The starting design is a 76-residue minibinder, a small three-helix protein docked against a bacterial transcriptional regulator of the GntR family. GntR-family proteins typically pair a DNA-binding domain with a second domain that senses a ligand or assembles the dimer. Each verdict on binding here comes from a score computed on a modelled interface, and nothing was measured at the bench.

Target sequence, which may be one domain of the full protein: MVYCIQYTGGDEGISLGKVERDEPLNQKVYRVIKEAILKGELEGGSRLVETQLASQLGTSRTPVREAIRRLAVEGLVELIPNQGAFVTKFSLKDIENVFQIRSVLEGLAVKLFAKRCGAEEIENLKRKLERMKKVAEERDVIAYSELDAEFHRFIWFSSGNERLSRMLESIVSYINTYRLRSLYITGVMEKSLEDHEKILELIIQRKAKEVEELMRLHVEGVLWRISEMGREEL

Starting binder sequence: QSESERERRLRVARRRVDRWLARFGRRRGLSPAEAAEIAEEVLERFAASGGERGLEEAFGYLQDILFDFLLRRAQR

Predicted starting complex, target first:
Amino acid sequence: MVYCIQYTGGDEGISLGKVERDEPLNQKVYRVIKEAILKGELEGGSRLVETQLASQLGTSRTPVREAIRRLAVEGLVELIPNQGAFVTKFSLKDIENVFQIRSVLEGLAVKLFAKRCGAEEIENLKRKLERMKKVAEERDVIAYSELDAEFHRFIWFSSGNERLSRMLESIVSYINTYRLRSLYITGVMEKSLEDHEKILELIIQRKAKEVEELMRLHVEGVLWRISEMGREEL
Amino acid sequence: QSESERERRLRVARRRVDRWLARFGRRRGLSPAEAAEIAEEVLERFAASGGERGLEEAFGYLQDILFDFLLRRAQR
């Protein structure tokens, strides 16, 4: 729906209304390509050819090019000069290294948060958790992953340690990518919701050491599942 | 038939839980004896549940059992 700017002119003055837009085509294209990458339908290391993707999606090249540039900013695509755009390929070693750091830093962030948060911060997390429950019932994995990221980032930036939140932001593309990939595994979204409920309960009780440990295991559990995704059951 | 499939699920779950305890349990300072106790408790819960939701169910038990174990050790 398009929101028109109204012009009243003259003695009544000039008022600018809100502009509302339907979800643009480039946003829809972006979400389709992103989901294909995360499901492995577009393999890591494969080249993204704008004309081929546009043909497959039934659109022009412009929204595809915009989507690819956005995915590159997010780290899901790598733009290699004079060679083109490629789906990012993450090694298991890099994932393990990042998650070791993530586990410790997120644990510390939630420990500090639990010691200092007030009622307003707790209410914020309650509202985020309520939203996560709703989208989980709808089985909207992408929306769940976005709310999950907001829940964690709120804790990081409300922990009172600005250097800690900056360090976590420096690896946020890895965090977001592997969070989303793990959520497509059957049962993981439900376990994730259970974990977040327990985390909030421990925060409310001010059990800082306990919630630090739970957050670390929550993060490490993502790594456990990701490490097994490419293995055959033998 | 149902028993053969249950036995396969348990065998797969044991292998994967043991692998993770070898990698991450050692990093968390678990002795081999502690890791074995945790693995057996995970597999007991997995067997009791029937294991029908697959390996992700075993990892959930592993996470929960590790949480309780590490908290008790830290608070002694």

Two of the binder's helices, the first and the third, lay against the target, while the middle one made no direct contact. They covered a helical surface of the target running roughly from Glu210 to Glu228, along with a neighboring helix around Lys191 to Lys198 and the tail near Glu233. That surface is mixed: Leu214, Leu217, Leu223 and Trp224 offer grease, and many glutamates, with a few arginines and lysines, surround them. The binder's first helix brought mainly arginines, with Arg28 pairing with target Glu213 and Glu220, and Arg16 and Arg19 pairing with target Glu228. Its Trp20 lay on target Leu223 and Trp224. The third helix supplied Phe59, Leu62, Leu66, Phe67, Leu70 and Leu71 for the greasy patch, and Asp64, which paired with target Lys191 and Lys198.

The first variant carried a single replacement, Arg16 to Gln, in the first helix. Arg16 had formed a salt bridge with target Glu228, rested against target Arg231 and hydrogen-bonded to the backbone of target Glu232. The predicted binding was essentially unchanged, and the running best stayed as it was. Gln16 kept only its contact with Glu228. Perhaps little was lost because the arginine had also sat beside a like-charged target arginine.

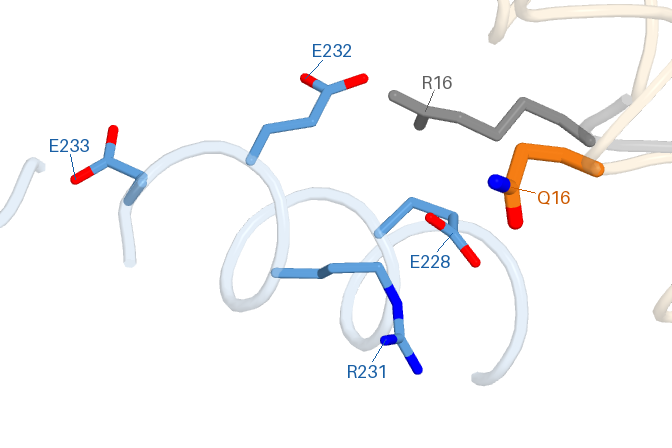
Close-up of the replacement Arg16 to Gln, with the old side chain in gray, the new one in orange and the target's Glu228, Arg231, Glu232 and Glu233 in blue. Only one of the repeated predictions is pictured each time, with dashes for its possible hydrogen bonds; the text goes by what most predictions agree on, which may be fewer bonds.

Next came Leu70 to Gly, in the third helix, where the leucine had lain against target Glu213. This was a poorer predicted binder, so Leu70 was kept. Gly70 hardly reached Glu213, probably because glycine has no side chain with which to cover the target.

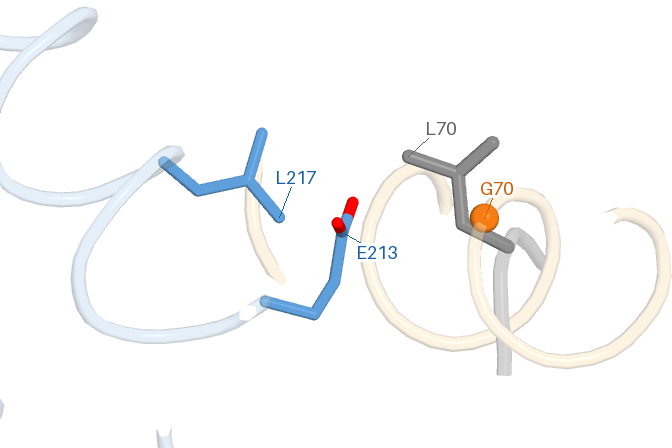
Close-up of the replacement Leu70 to Gly, with target residues Glu213 and Leu217.

Another variant paired Arg8 to Lys with Leu62 to His. Arg8 had formed a salt bridge with target Glu233 near the target's tail, and Leu62 had packed on target Trp224. Together the two replacements were predicted to weaken binding, and neither was carried forward. Lys8 lost the salt bridge and only grazed target Leu234, while His62 had no steady contact at all. A likely contributor is the loss of a greasy side chain from the tryptophan, but the pair cannot be separated here.

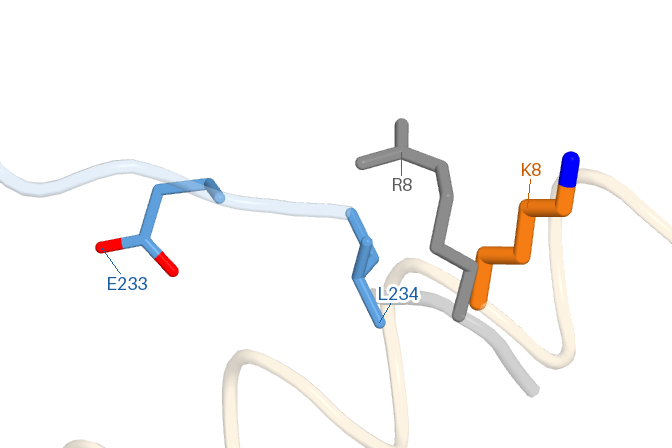
Close-up of the replacement Arg8 to Lys, with target residues Glu233 and Leu234.

Arg23 to Tyr and Leu66 to Ala were then tried together. Arg23 had made no steady contact with the target, whereas Leu66 had packed on target Leu217 and Trp224. The computed result was level with the running best, which was retained. Tyr23 now lay against target Leu223, and Ala66 barely met Leu217. The new aromatic contact may have made up for the trimmed leucine, though only separate replacements could show that.

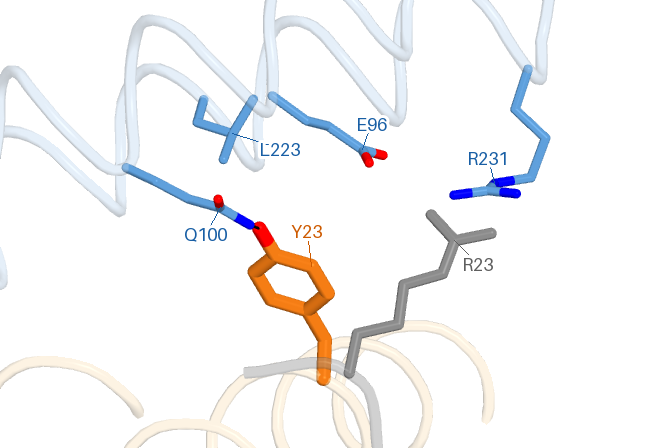
Close-up of the replacement Arg23 to Tyr, with target residues Glu96, Gln100, Leu223 and Arg231.

The following variant combined Arg27 to Glu with Gln75 to Met. Arg27 had lightly touched target Gln100 and Glu220, and Gln75 had brushed target Glu210. The combination was computed to be unfavorable and was dropped. Glu27 gained a hydrogen bond to Gln100, and Met75 touched Glu210 no more than before. One plausible reason is that a negative charge at position 27 sits poorly near the target's Glu220, although the part played by Met75 is unknown.

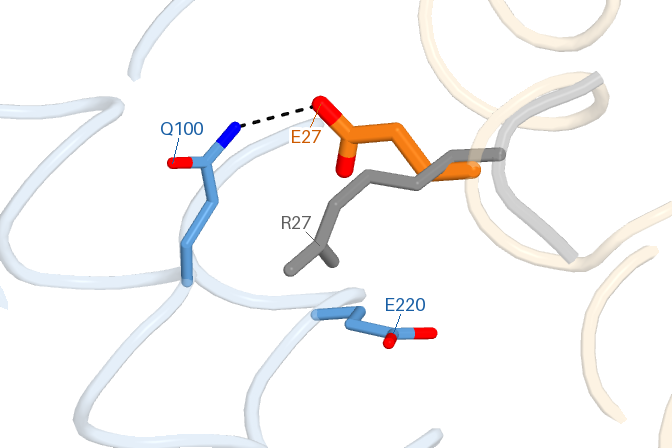
Close-up of the replacement Arg27 to Glu, with target residues Gln100 and Glu220.

Two neighboring arginines were replaced at once in the next variant, Arg27 to Phe and Arg28 to Phe. Arg27 had made only light contact with target Gln100 and Glu220; Arg28 had held salt bridges with target Glu213 and Glu220. Predicted binding was impaired by a large margin, and the running best was unchanged. Neither phenylalanine could be placed reliably in the model, so no new contacts can be described. Phe28 could not have replaced a positive charge facing two glutamates, which may explain much of the loss.

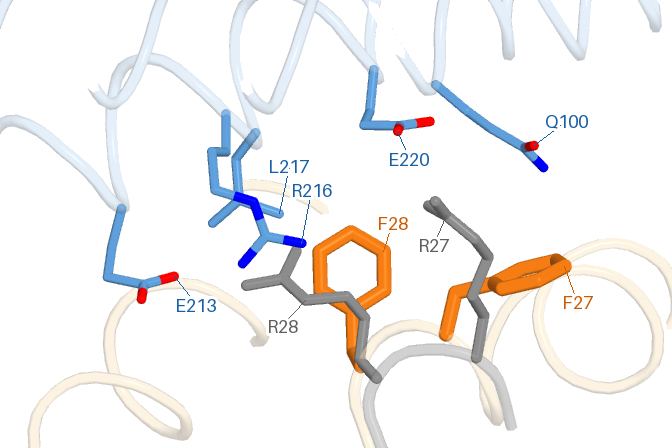
Close-up of the replacements Arg27 to Phe and Arg28 to Phe, with target residues Gln100, Glu213, Arg216, Leu217 and Glu220.

Arg19 to Glu came with Trp20 to Met. Arg19 had paired with target Glu228 while sitting close to target Arg231, and Trp20 had packed on target Leu223, Trp224 and Ser227 and hydrogen-bonded to Glu228. No real difference from the running best was predicted, so both original residues stayed. Glu19 formed a salt bridge with Arg231 instead, and Met20 held on to Trp224 alone. With charges of both signs nearby on the target, reversing the charge at position 19 may simply have exchanged one partner for another.

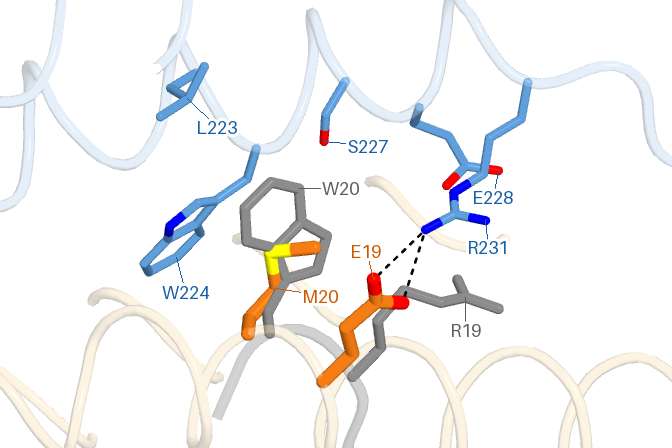
Close-up of the replacements Trp20 to Met and Arg19 to Glu, with target residues Leu223, Trp224, Ser227, Glu228 and Arg231.

Position 16 was changed again, this time as Arg16 to Trp alongside Leu71 to Phe. Arg16 still had its salt bridge with target Glu228 and its contacts toward the tail, and Leu71 lay on target Glu210. The pair was a much poorer predicted binder and was not kept. Trp16 packed on target Trp224, Glu228 and Glu232, and Phe71 remained on Glu210. The contacts at these two positions do not account for so large a drop, nor do they say which replacement caused it.

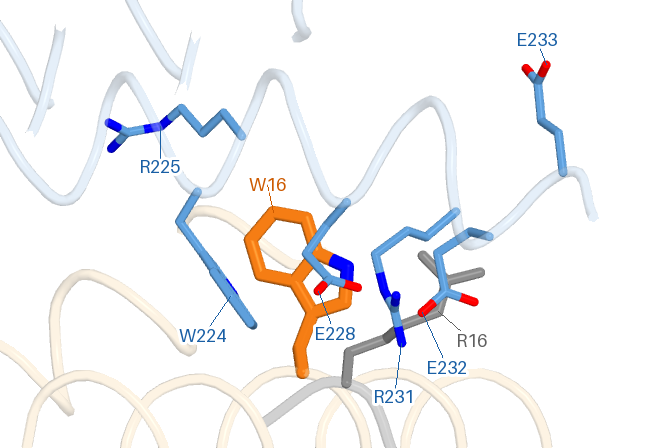
Close-up of the replacement Arg16 to Trp, with target residues Trp224, Arg225, Glu228, Arg231, Glu232 and Glu233.

Phe59 to Ser was a single replacement in the third helix. The phenylalanine had packed on target Trp224, Arg225 and Glu228. Here there was a predicted gain, a plain one, and Ser59 was carried into the new running best. Ser59 packed on Arg225 and hydrogen-bonded to it, while binder Arg15 and Arg19 both gained salt bridges with target Glu233. A small polar residue probably suits a spot flanked by charged target side chains better than a large greasy ring does.

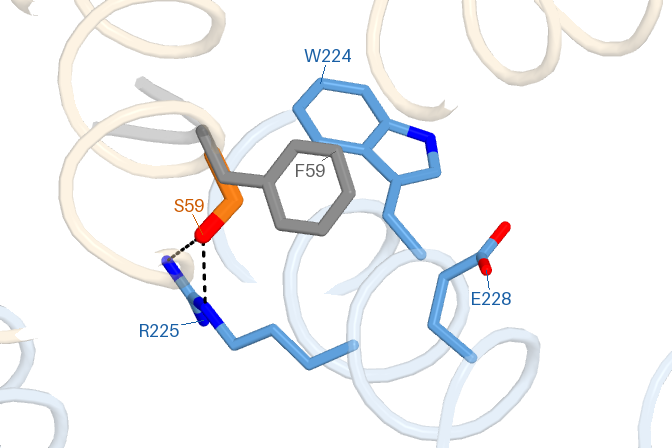
Close-up of the replacement Phe59 to Ser, with target residues Trp224, Arg225 and Glu228.

On that background, Trp20 to His was joined by Arg27 to Trp. Trp20 now packed on target Trp224 and Glu228 and hydrogen-bonded to the backbone of Trp224, and Arg27 lay on target Gln100. The pair was predicted to improve binding, again plainly, and both replacements were carried forward. His20 kept its packing on Trp224 and Glu228, while Trp27 reached target Phe99, Gln100 and Leu223. The broad aromatic surface of Trp27 against Phe99 and Leu223 is a reasonable explanation, but the share due to His20 is not isolated. Ser59 no longer hydrogen-bonded to Arg225.

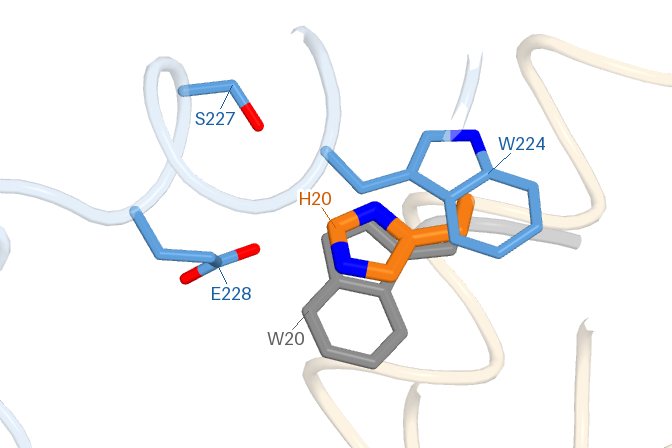
Close-up of the replacement Trp20 to His, with target residues Trp224, Ser227 and Glu228.

Arg28 to His then tested position 28 alone. The arginine had salt bridges with target Glu213 and Glu220 and also packed on target Arg216. Binding was predicted to weaken, and Arg28 was retained. His28 managed only a hydrogen bond to Glu220. Histidine is shorter and often uncharged, so it probably serves two glutamates less well.

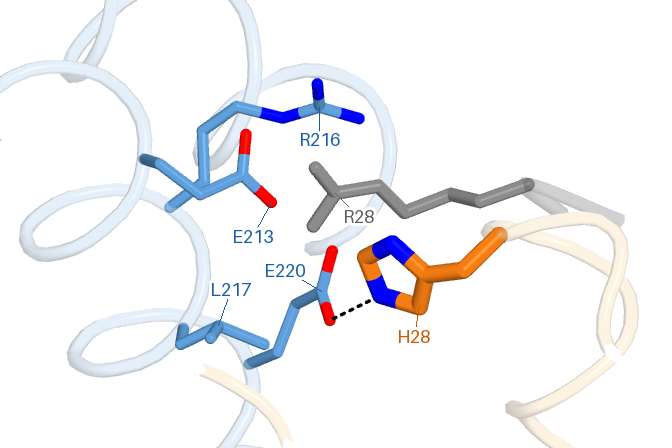
Close-up of the replacement Arg28 to His, with target residues Glu213, Arg216, Leu217 and Glu220.

Ala74 to Ile was placed near the end of the third helix, where the alanine had made no steady contact. It scored no differently from the running best, in which Ala74 remained. Ile74 did pack on target Lys209 and Glu210. Grease against two charged residues may simply bring little benefit.

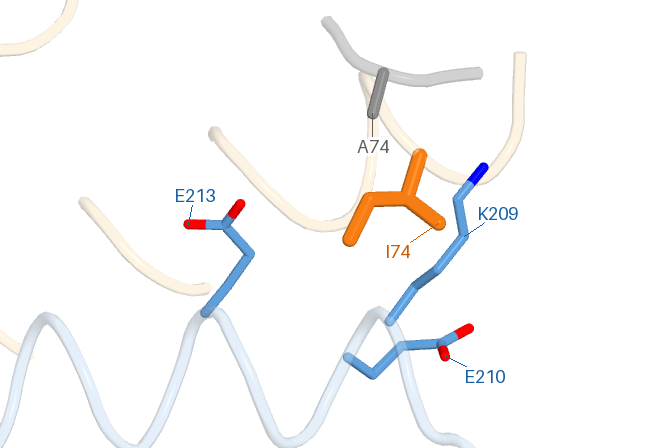
Close-up of the replacement Ala74 to Ile, with target residues Lys209, Glu210 and Glu213.

In the next variant the new histidine was itself replaced, His20 to Phe. His20 had packed on target Trp224 and Glu228. The phenylalanine was computed to be unfavorable, so the histidine stayed. Phe20 still packed on Trp224 but no longer on Glu228, and binder Asp64 lost its salt bridge with target Lys191. A likely reason is that phenylalanine has no polar group to offer beside a glutamate.

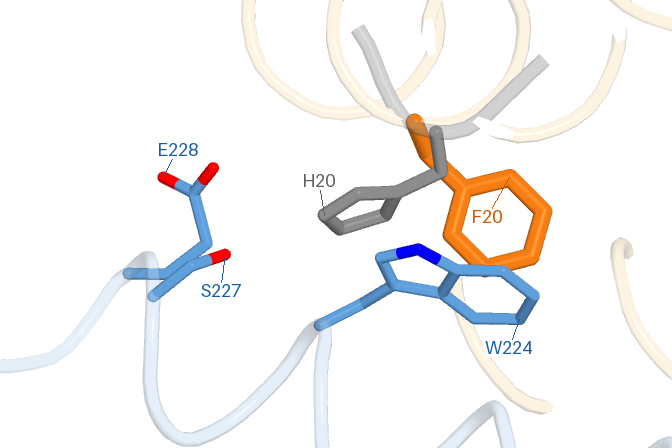
Close-up of the replacement His20 to Phe, with target residues Trp224, Ser227 and Glu228.

Ala74 to Val returned to position 74, where the alanine still had no steady partner. The prediction showed no meaningful change, and the running best was kept. Val74 packed on target Lys209, another greasy contact with a charged residue that seems to count for little.

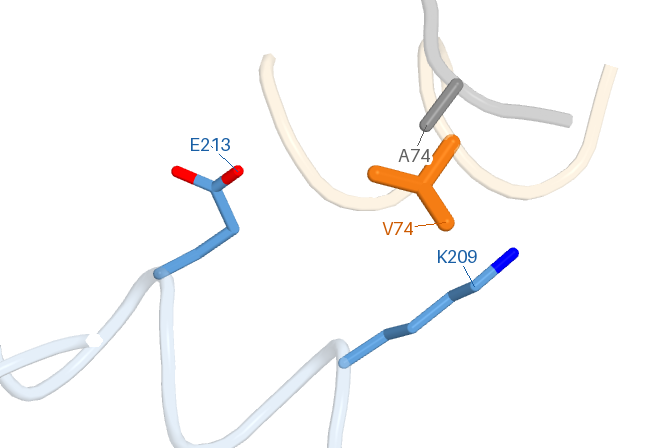
Close-up of the replacement Ala74 to Val, with target residues Lys209 and Glu213.

Arg23 to Ile was combined with Arg28 to His. Arg23 now had a salt bridge with target Glu96 and packed on target Leu223; Arg28 had its pair of glutamates, Glu213 and Glu220. Together they brought a large predicted loss, and both arginines were kept. Ile23 packed on Glu96, and His28 hydrogen-bonded to Glu220 and lay against it. Two positive charges had gone from a glutamate-rich area, which may be why the drop exceeded that for Arg28 to His alone.

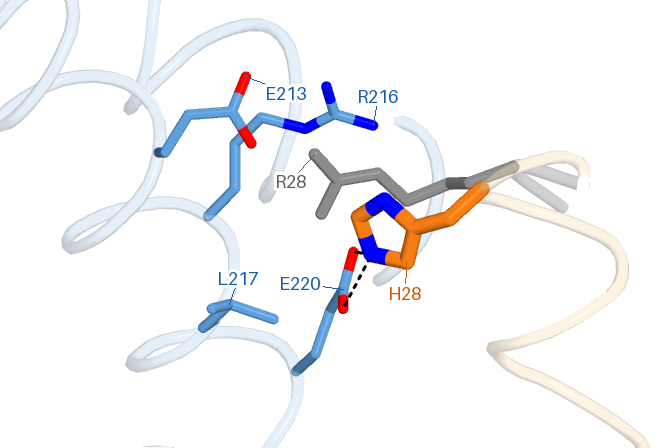
Close-up of the replacement Arg28 to His, made together with Arg23 to Ile, with target residues Glu213, Arg216, Leu217 and Glu220.

Arg8 to Val altered a residue that no longer had a steady contact in the running best. Predicted binding held level, and Arg8 was left in place. Val8 touched nothing either, which fits the flat result.

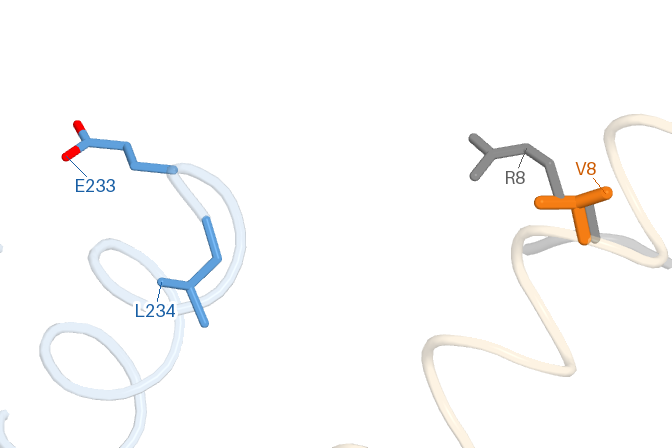
Close-up of the replacement Arg8 to Val, with target residues Glu233 and Leu234.

Arg23 to Ile was also tried on its own, giving up the salt bridge with target Glu96 while leaving Arg28 intact. It was neither a better nor a poorer predicted binder, and Arg23 remained. Ile23 stayed on target Leu223, and binder Arg26 formed a salt bridge with Glu96. That substitute charge pairing may have covered the loss.

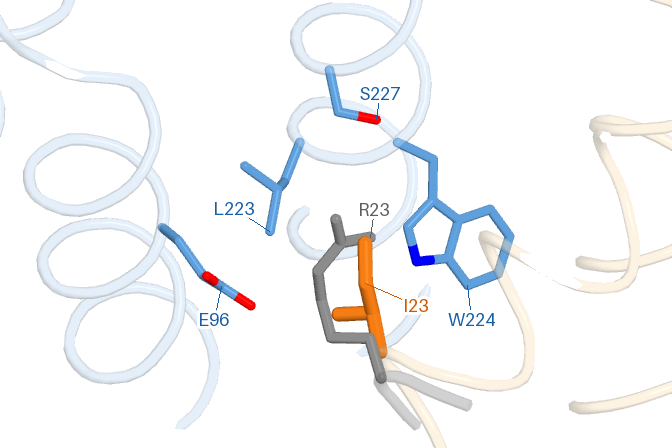
Close-up of the replacement Arg23 to Ile, with target residues Glu96, Leu223, Trp224 and Ser227.

Arg16 to Gly removed the side chain that had packed on target Glu228 and formed a salt bridge with it. The computed binding again matched the running best, which was left unaltered. The backbone of Gly16 hydrogen-bonded to target Trp224, and binder Leu55 came to rest on Glu228. These new contacts may have offset the missing charge.

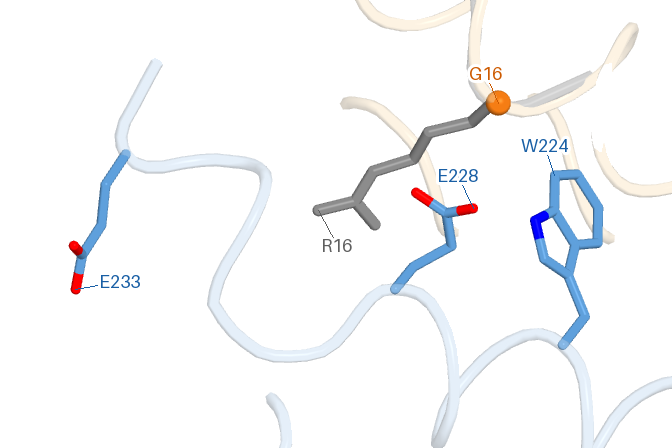
Close-up of the replacement Arg16 to Gly, with target residues Trp224, Glu228 and Glu233.

The overall best design is therefore the start with three replacements, Phe59 to Ser, Trp20 to His and Arg27 to Trp, and it is a far better predicted binder than the start.

Best design sequence: QSESERERRLRVARRRVDRHLARFGRWRGLSPAEAAEIAEEVLERFAASGGERGLEEASGYLQDILFDFLLRRAQR

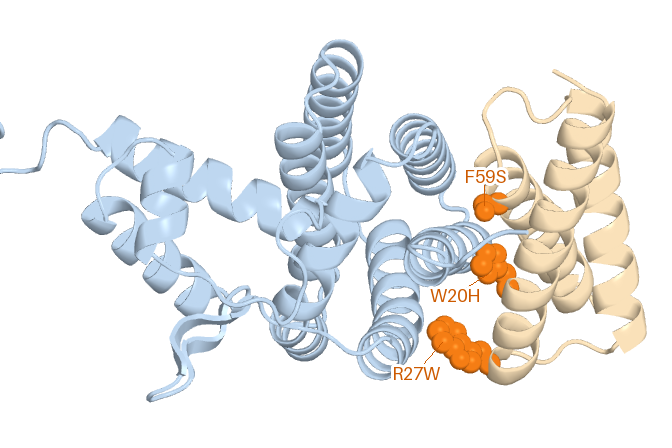
The whole complex of the best design, with the target in pale blue, the binder in pale orange and the side chains that differ from the start shown as orange spheres.

What the predictions favor on this target is a greasy core with well-placed charges around it. The clearest requirement is at position 28, where a long, positively charged arginine faces Glu213 and Glu220; histidine alone weakened the prediction, and the two pairs that removed this arginine fared far worse. Position 27 appears to want a broad aromatic side chain against Phe99, Gln100 and Leu223. Tryptophan arrived there together with His20, however, and the poor results for glutamate and phenylalanine also came in pairs.

At position 20, beside Trp224 and Glu228, histidine was preferred to phenylalanine in a direct comparison, which suggests a ring with some polar character. At position 59, near Arg225, small and polar serine beat phenylalanine, though its hydrogen bond did not persist, so small size may matter as much as polarity.

On the third helix, Leu70 earns its place over Glu213 and Leu217, since glycine there was unfavorable. Leu62, Leu66 and Phe67 cover Leu214, Leu217 and Trp224 in the best model, and Asp64 pairs with Lys191 and Lys198. These look worth keeping, but Leu62 and Leu66 were changed only in pairs, and Phe67 and Asp64 were never changed.

Other positions are more forgiving. Position 16 accepted glutamine or glycine without a predicted cost, while tryptophan appeared only in a pair that did badly. Position 23 tolerated isoleucine as long as Arg28 was present, and position 8 tolerated valine once it had no contact to lose. Added grease at position 74, against Lys209, brought nothing. The predictions therefore advise against giving up the positive charge facing Glu213 and Glu220, against stripping side chains from the leucine-rich face, and against counting every new contact as a gain.